# Side-chain swaps in a minibinder against AF_1993

The binder covers a strand edge and a tyrosine-rich helical patch on AF_1993, an uncharacterized protein from Archaeoglobus fulgidus. The second strand of this 93-residue minibinder pairs with the target's strand through backbone hydrogen bonds, while its first helix reaches the tyrosines. All structures and binding effects here are computed, not measured.

Target sequence: NYYYEANYDKELVAYDEGVFNDRVHFTSELLGPGTYRIIAGGTGIVEDIEIIDRSGNVVAKHEDTTNLLYGSSNSFVVRVNYAPPNPGEEYEATIEIYRYVEK

Starting binder: SKVRITIKIEADSPEEAKKLLEEILKFALELARKLGITVRYRIKFEDGTIEIEIFVEAEDPEVAREFAKKIEQLAREIADQMGVKVEITIEVE

Folding the sequences together gives this model.
């Protein structure tokens, strides 16, 4: 956590939010190589954070966190899948993606 | 062929943890570039430890295994030089 962040600057590269009542996903633009912090939030359920390569293949699926520190030597897309806490219930979904740069 | 390299770093100092992590990633990225392969990684901070998982996928399984061996050798060498404890696991998926 703060070990890493204390030694690096962060640049916000994606942000979105919305209110929904069904399953939705947020999909990022193609991100270049590097180290990223991906934070999925809101009042709904974050089911997973998927990493998608430039060919469209899902190469990783993270179901164990909503705050992922991840990187790649190649370009990739982030997709976050959300669900309502109860069927049809209105919820807020948020996504923040930061790229780490060395100070 | 897919290989996962897990390196757990027990750091007493933020500077030591950052240095070891940066050296490992720098080497992994350079080696991946030379071999023409993609490397992906996840960094986790646990209480008192830093864990990095490095994922490599190569068409030739021998390339993936040699990549993993070289990362392990480097990580152990630098950790030993710094007096930092590491635990390294290599898994073929």
């Amino acid at each position: 956590n703060y070990y890493y962040e204390a030694n690096y600057d962060k640049e916000l590269v994606a942000y979105d939010e919305g209110v929904f009542n069904d399953r939705v996903h947020f999909t990022s633009e193609l991100l270049g190589p590097g180290t990223y912090r991906i934070i999925a939030g809101g009042t709904g359920i974050v089911e997973d954070i998927e990493i998608i390569d430039r060919s469209g293949n899902v190469v990783a699926k993270h179901e164990d966190t909503t705050n992922l520190l991840y990187g790649s030597s190649n370009s990739f897309v982030v997709r976050v899948n959300y669900a309502p806490p109860n069927p049809g219930e209105e919820y807020e979904a948020t996504i923040e993606i930061y790229r780490y740069v060395e100070k | 062929s897919k290989v996962r390299i897990t390196i757990k770093i027990e750091a007493d100092s933020p500077e030591e943890a950052k240095k070891l992590l940066e050296e490992i990633l720098k080497f992994a990225l350079e080696l991946a570039r030379k071999l023409g392969i993609t490397v992906r990684y996840r960094i986790k901070f646990e209480d008192g430890t830093i864990e990095i998982e490095i994922f490599v996928e190569a068409e030739d399984p021998e390339v993936a295994r040699e990549f993993a061996k070289k990362i392990e050798q480097l990580a152990r060498e630098i950790a030993d030089q710094m007096g930092v404890k590491v635990e390294i696991t290599i898994e073929v998926e």

Each mutant is built on and compared with the baseline, the best design so far. Swaps always name binder residues.

## F45I, D47N and T49K

Binding is evaluated for F45I, D47N and T49K, which together are predicted to neither help nor hurt. On strand 2, F45 rests against target N1, Y4 and L69, whereas the smaller I45 meets Y3 instead. Loop position 47 and strand 3 position 49 stay off the target. The baseline stands.

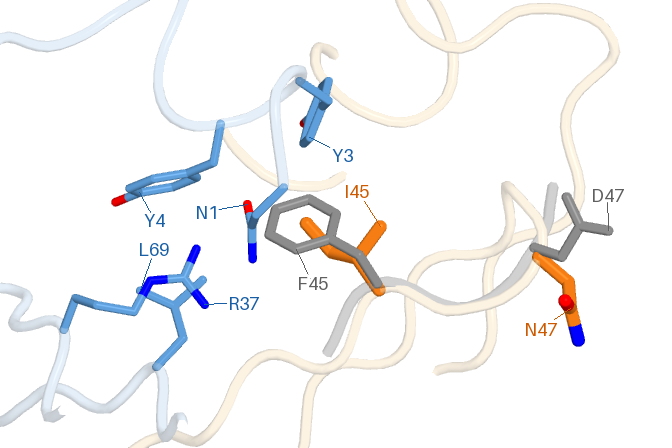
F45I and D47N near target Y3, Y4 and L69, with old side chains gray, new ones orange and target residues blue. In every panel, a dashed line is a polar contact in that particular model; the text follows the consensus of the predictions, so the two can differ.

## A11G, A17L and F45I

What A11G, A17L and F45I do to predicted binding is leave it about as is, so none is kept. Loop position 11 remains free of the target, L17 on helix 1 newly grazes target Y3, and I45 trades target L69 for Y3.

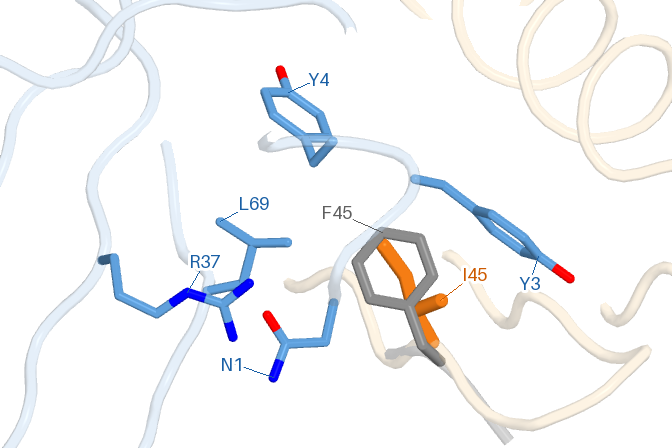
F45I beside target N1, Y3, Y4 and L69.

## T38Y and F45I

With T38Y and F45I, the result is a looser predicted binder than the baseline, and it is dropped. On strand 2, T38 hydrogen-bonds to target N74, while Y38 only leans against it. I45 loses target L69. Either loss may contribute, but neither swap is isolated.

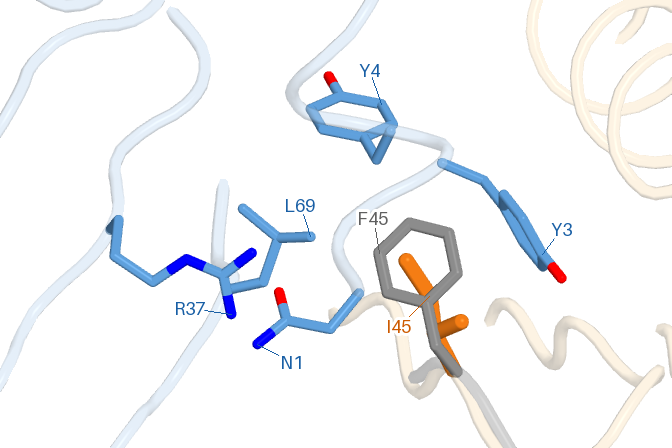
F45I with target N1, Y4 and L69.

## K2R and F45I

The K2R and F45I mutant shows essentially unchanged predicted binding and is set aside. Position 2 on strand 1 gains a faint contact with target V59. I45 again gives up target L69, while binder K18 picks up target Y4.

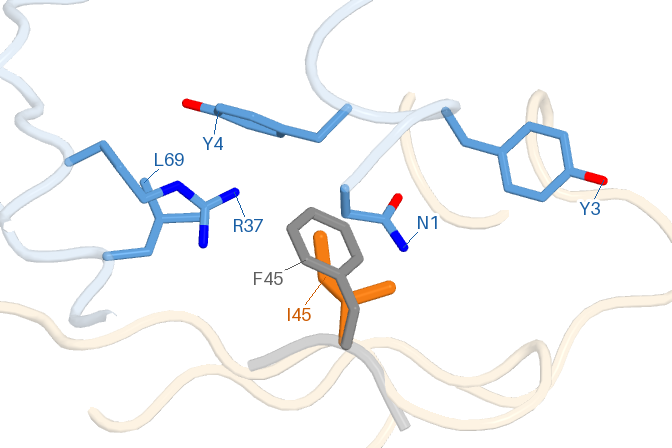
F45I among target N1, Y3, Y4 and L69.

## F45I and E57Q

Binding is evaluated for F45I and E57Q, which are predicted to help slightly. I45 retains target N1 and Y4 but not L69, and position 57 on strand 3 has no lasting contact in either form. The contacts do not explain the gain. This mutant becomes the baseline.

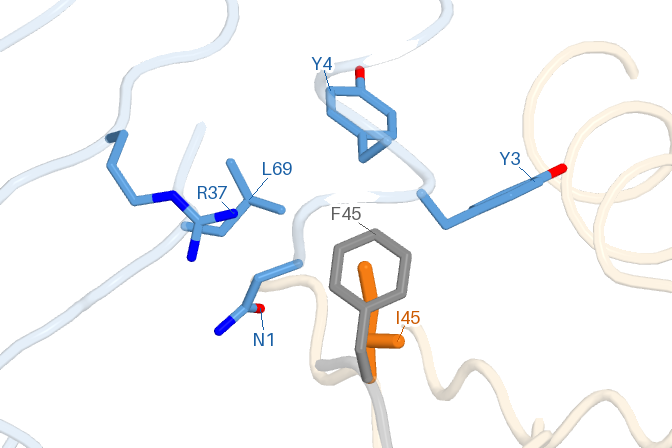
F45I next to target N1, Y4 and L69.

## K44T and Q57E

K44T and the reversion Q57E leave predicted binding about as is. K44 on strand 2 only brushes target D64, so threonine probably forfeits little by losing that contact. Position 57 stays off the target, and the baseline holds.

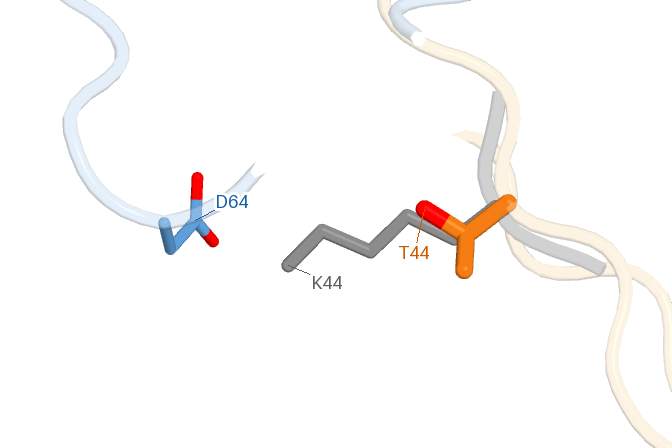
K44T near target D64.

## L29Y and Q57E

With L29Y and Q57E, the binder is predicted to be about as tight as the baseline. L29 on helix 1 lies against target S73. Tyrosine keeps that contact, extends to S72 and hydrogen-bonds to the target backbone at G34 and S72. These bonds may merely repay the cost of removing water from the hydroxyl. Neither swap is kept.

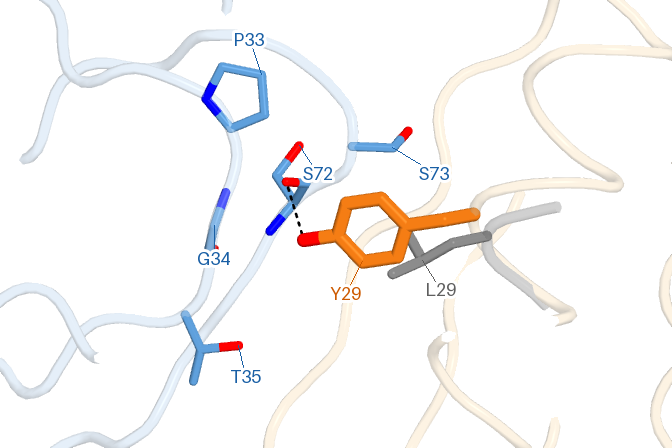
L29Y beside target G34, S72 and S73.

## E22Q and Q57E

The E22Q and Q57E mutant shows slightly poorer predicted binding and is dropped. E22 on helix 1 hydrogen-bonds to target Y8, whereas Q22 only skims N7 and Y8. A carboxylate is plausibly the better partner for the tyrosine hydroxyl, although the reversion may share in the loss.

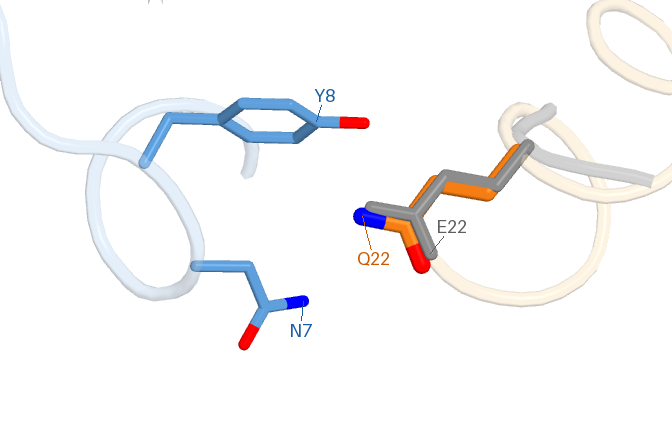
E22Q near target N7 and Y8.

## F55R and Q57E

Binding is evaluated for F55R and Q57E, which are predicted to hurt slightly. Neither strand 3 position engages the target before or after, so the effect appears indirect. Binder K18 loses its contact with target Y8, and binder E22 its hydrogen bond there. This may outweigh a new backbone hydrogen bond from binder V39 to target S72 and a salt bridge from binder K44 to target D64. The baseline stands.

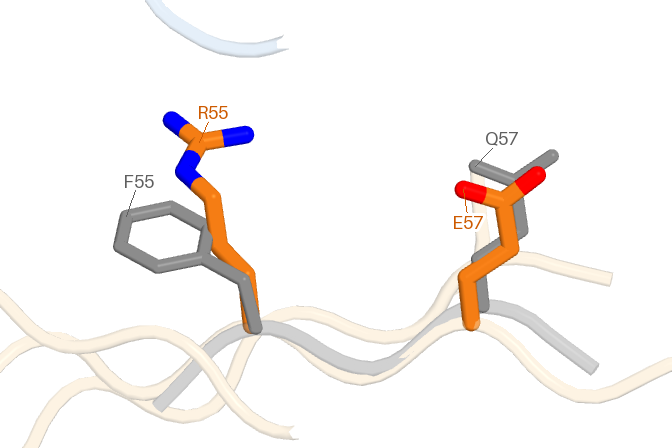
F55R and Q57E, with no target residue close enough to draw.

## K18L, K19R, K26R and Q57E

What K18L, K19R, K26R and Q57E do to predicted binding is strengthen it. On helix 1, K18 lies against target N7 and Y8, while L18 meets Y4 and N7. The other swapped positions make no stable contact. A nonpolar leucine against the Y4 ring is a plausible cause, though it is not tested alone. All four swaps enter the baseline.

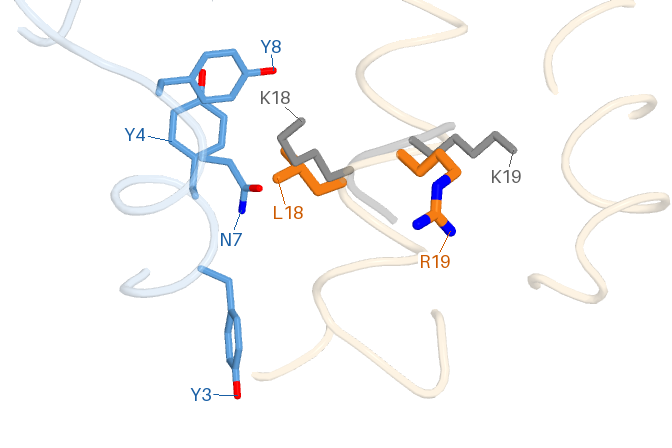
K18L and K19R with target Y4, N7 and Y8.

## T38F, V39I and T49R

With T38F, V39I and T49R, the binder is modelled as about as tight as the baseline, which stays. F38 replaces the hydrogen bond to target N74 with simple packing. On strand 2, I39 preserves valine's backbone bonds to target S73, and position 49 remains out of contact. Nearby, binder R40 gains hydrogen bonds to target Y70 and the V59 backbone, while binder R42 goes from hydrogen-bonding target H62 to resting on it.

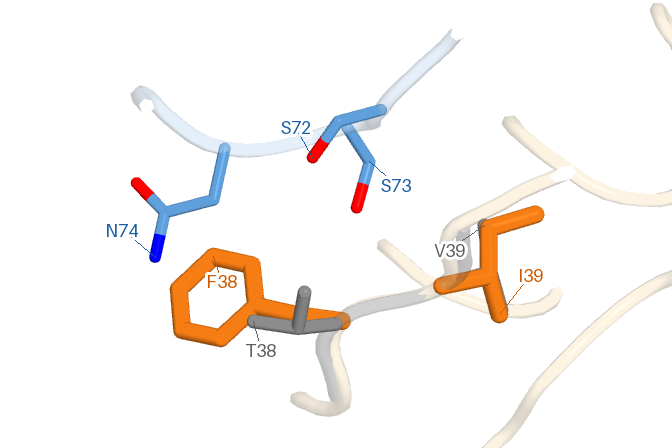
V39I and T38F beside target S72, S73 and N74.

## R19K, R26K and T38I

The R19K, R26K and T38I mutant shows largely unchanged predicted binding and is not kept. Packing replaces hydrogen bonding between binder position 38 and target N74, and between binder R42 and target H62. The restored lysines stay off the target, and their apparent harmlessness supports K18L as the source of the earlier gain.

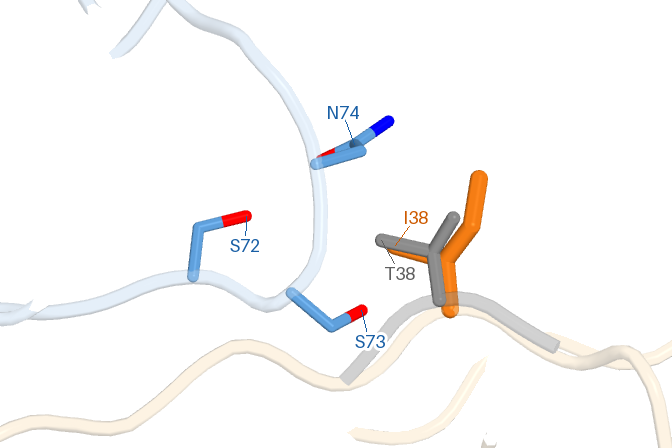
T38I near target S73 and N74.

## L18F, V39I, T49R and I50F

Binding is evaluated for L18F, V39I, T49R and I50F, which are predicted to help. F18 keeps target Y4 and N7 and adds Y3. F50 on strand 3 also reaches Y3, where isoleucine had no lasting contact. I39 adds a backbone hydrogen bond to target S72, while R49 stays clear.

Elsewhere, binder I43 and I45 gain target Y4 and Y3 respectively, and binder Y41 hydrogen-bonds to the target's G34 backbone. Since V39I and T49R also appear in a neutral mutant, aromatic packing around the target's tyrosines is the likelier explanation, though no swap is isolated. All four are carried forward.

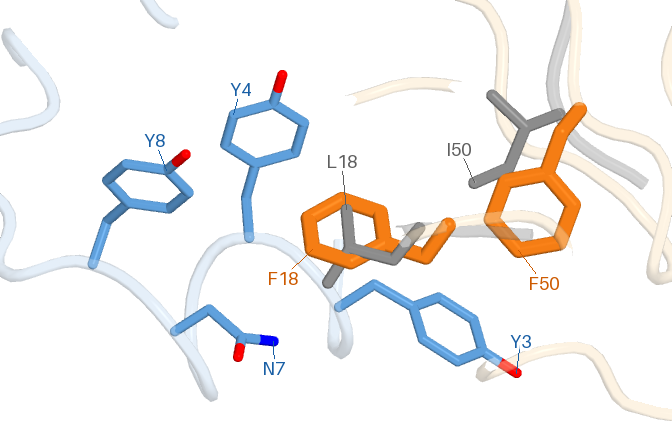
L18F and I50F with target Y3, Y4 and N7.

## R33Y, T38I and R49T

R33Y, T38I and R49T leave predicted binding about where it is, and the baseline holds. Position 33 on helix 1 and position 49 are out of contact in both forms. I38 again exchanges the hydrogen bond to target N74 for packing, suggesting that this bond is dispensable.

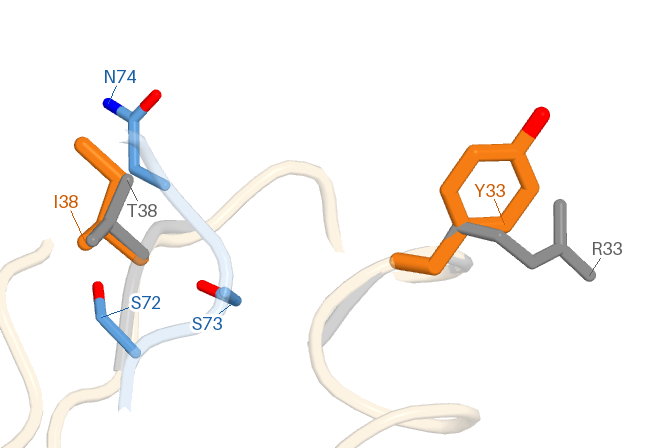
T38I and R33Y with target S72, S73 and N74.

## R40Y, R42Y and I45F

With R40Y, R42Y and I45F, all on strand 2, the binder is expected to be about as tight as the baseline. Y40 loses the hydrogen bond to target Y70 but covers I51 and S72 as well as V59 and Y70. Y42 gives up the salt bridge to target D64, keeps H62 and L68, and adds Y70. F45 retains target Y3 but loses Y4. Broader packing, including binder E15 on target Y3 and binder F18 on target Y8, may offset the lost polar bonds. The swaps are not kept.

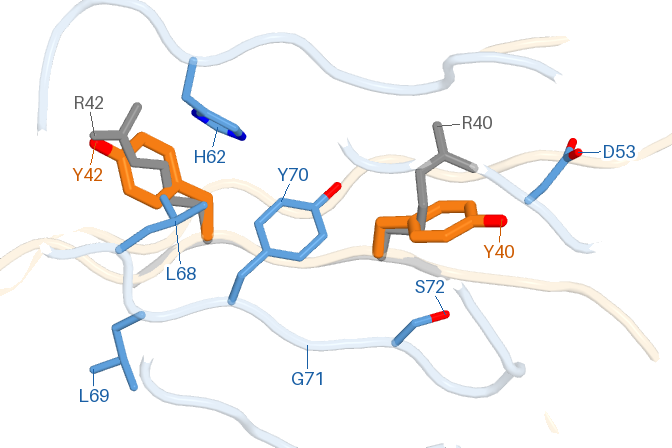
R40Y and R42Y beside target H62, L68, Y70 and S72.

## Combined swaps: K18F, K19R, K26R, V39I, F45I, T49R and I50F

The best design is the baseline set by L18F, V39I, T49R and I50F. It is predicted to bind far better than the start, and its interface is modelled with confidence.

Final binder: SKVRITIKIEADSPEEAFRLLEEILRFALELARKLGITIRYRIKIEDGRFEIEIFVEAEDPEVAREFAKKIEQLAREIADQMGVKVEITIEVE

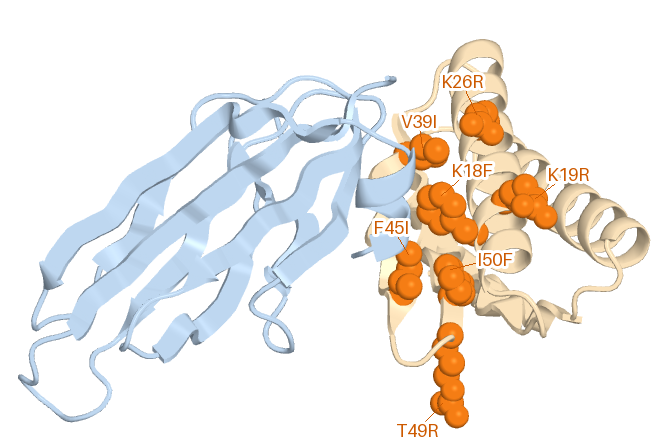
The final complex, with the target pale blue, the binder pale orange and side chains that differ from the start as orange spheres.

## What the target wants from a binder

The predictions favor nonpolar, especially aromatic, side chains around target Y3 and Y4. Binder F18 and F50 supply these, supported by P14, I43 and I45, although position 45 shows no clear preference for isoleucine over phenylalanine.

The favored designs also pair binder positions 39, 41 and 43 with the backbone of target S73, G71 and L69. Binder Y41, never swapped, adds hydrogen bonds to target G34 and T35. Binder positions 40 and 42 accept arginines or tyrosines, and position 29 leucine or tyrosine. Position 38 tolerates threonine, isoleucine or phenylalanine, though the mutant with tyrosine there fares worse.

The predictions favor keeping glutamate at binder position 22 and avoiding swaps that break its hydrogen bond to target Y8, since both mutants that lose it fare slightly worse. Swaps that stay off the target offer little consistent predicted benefit.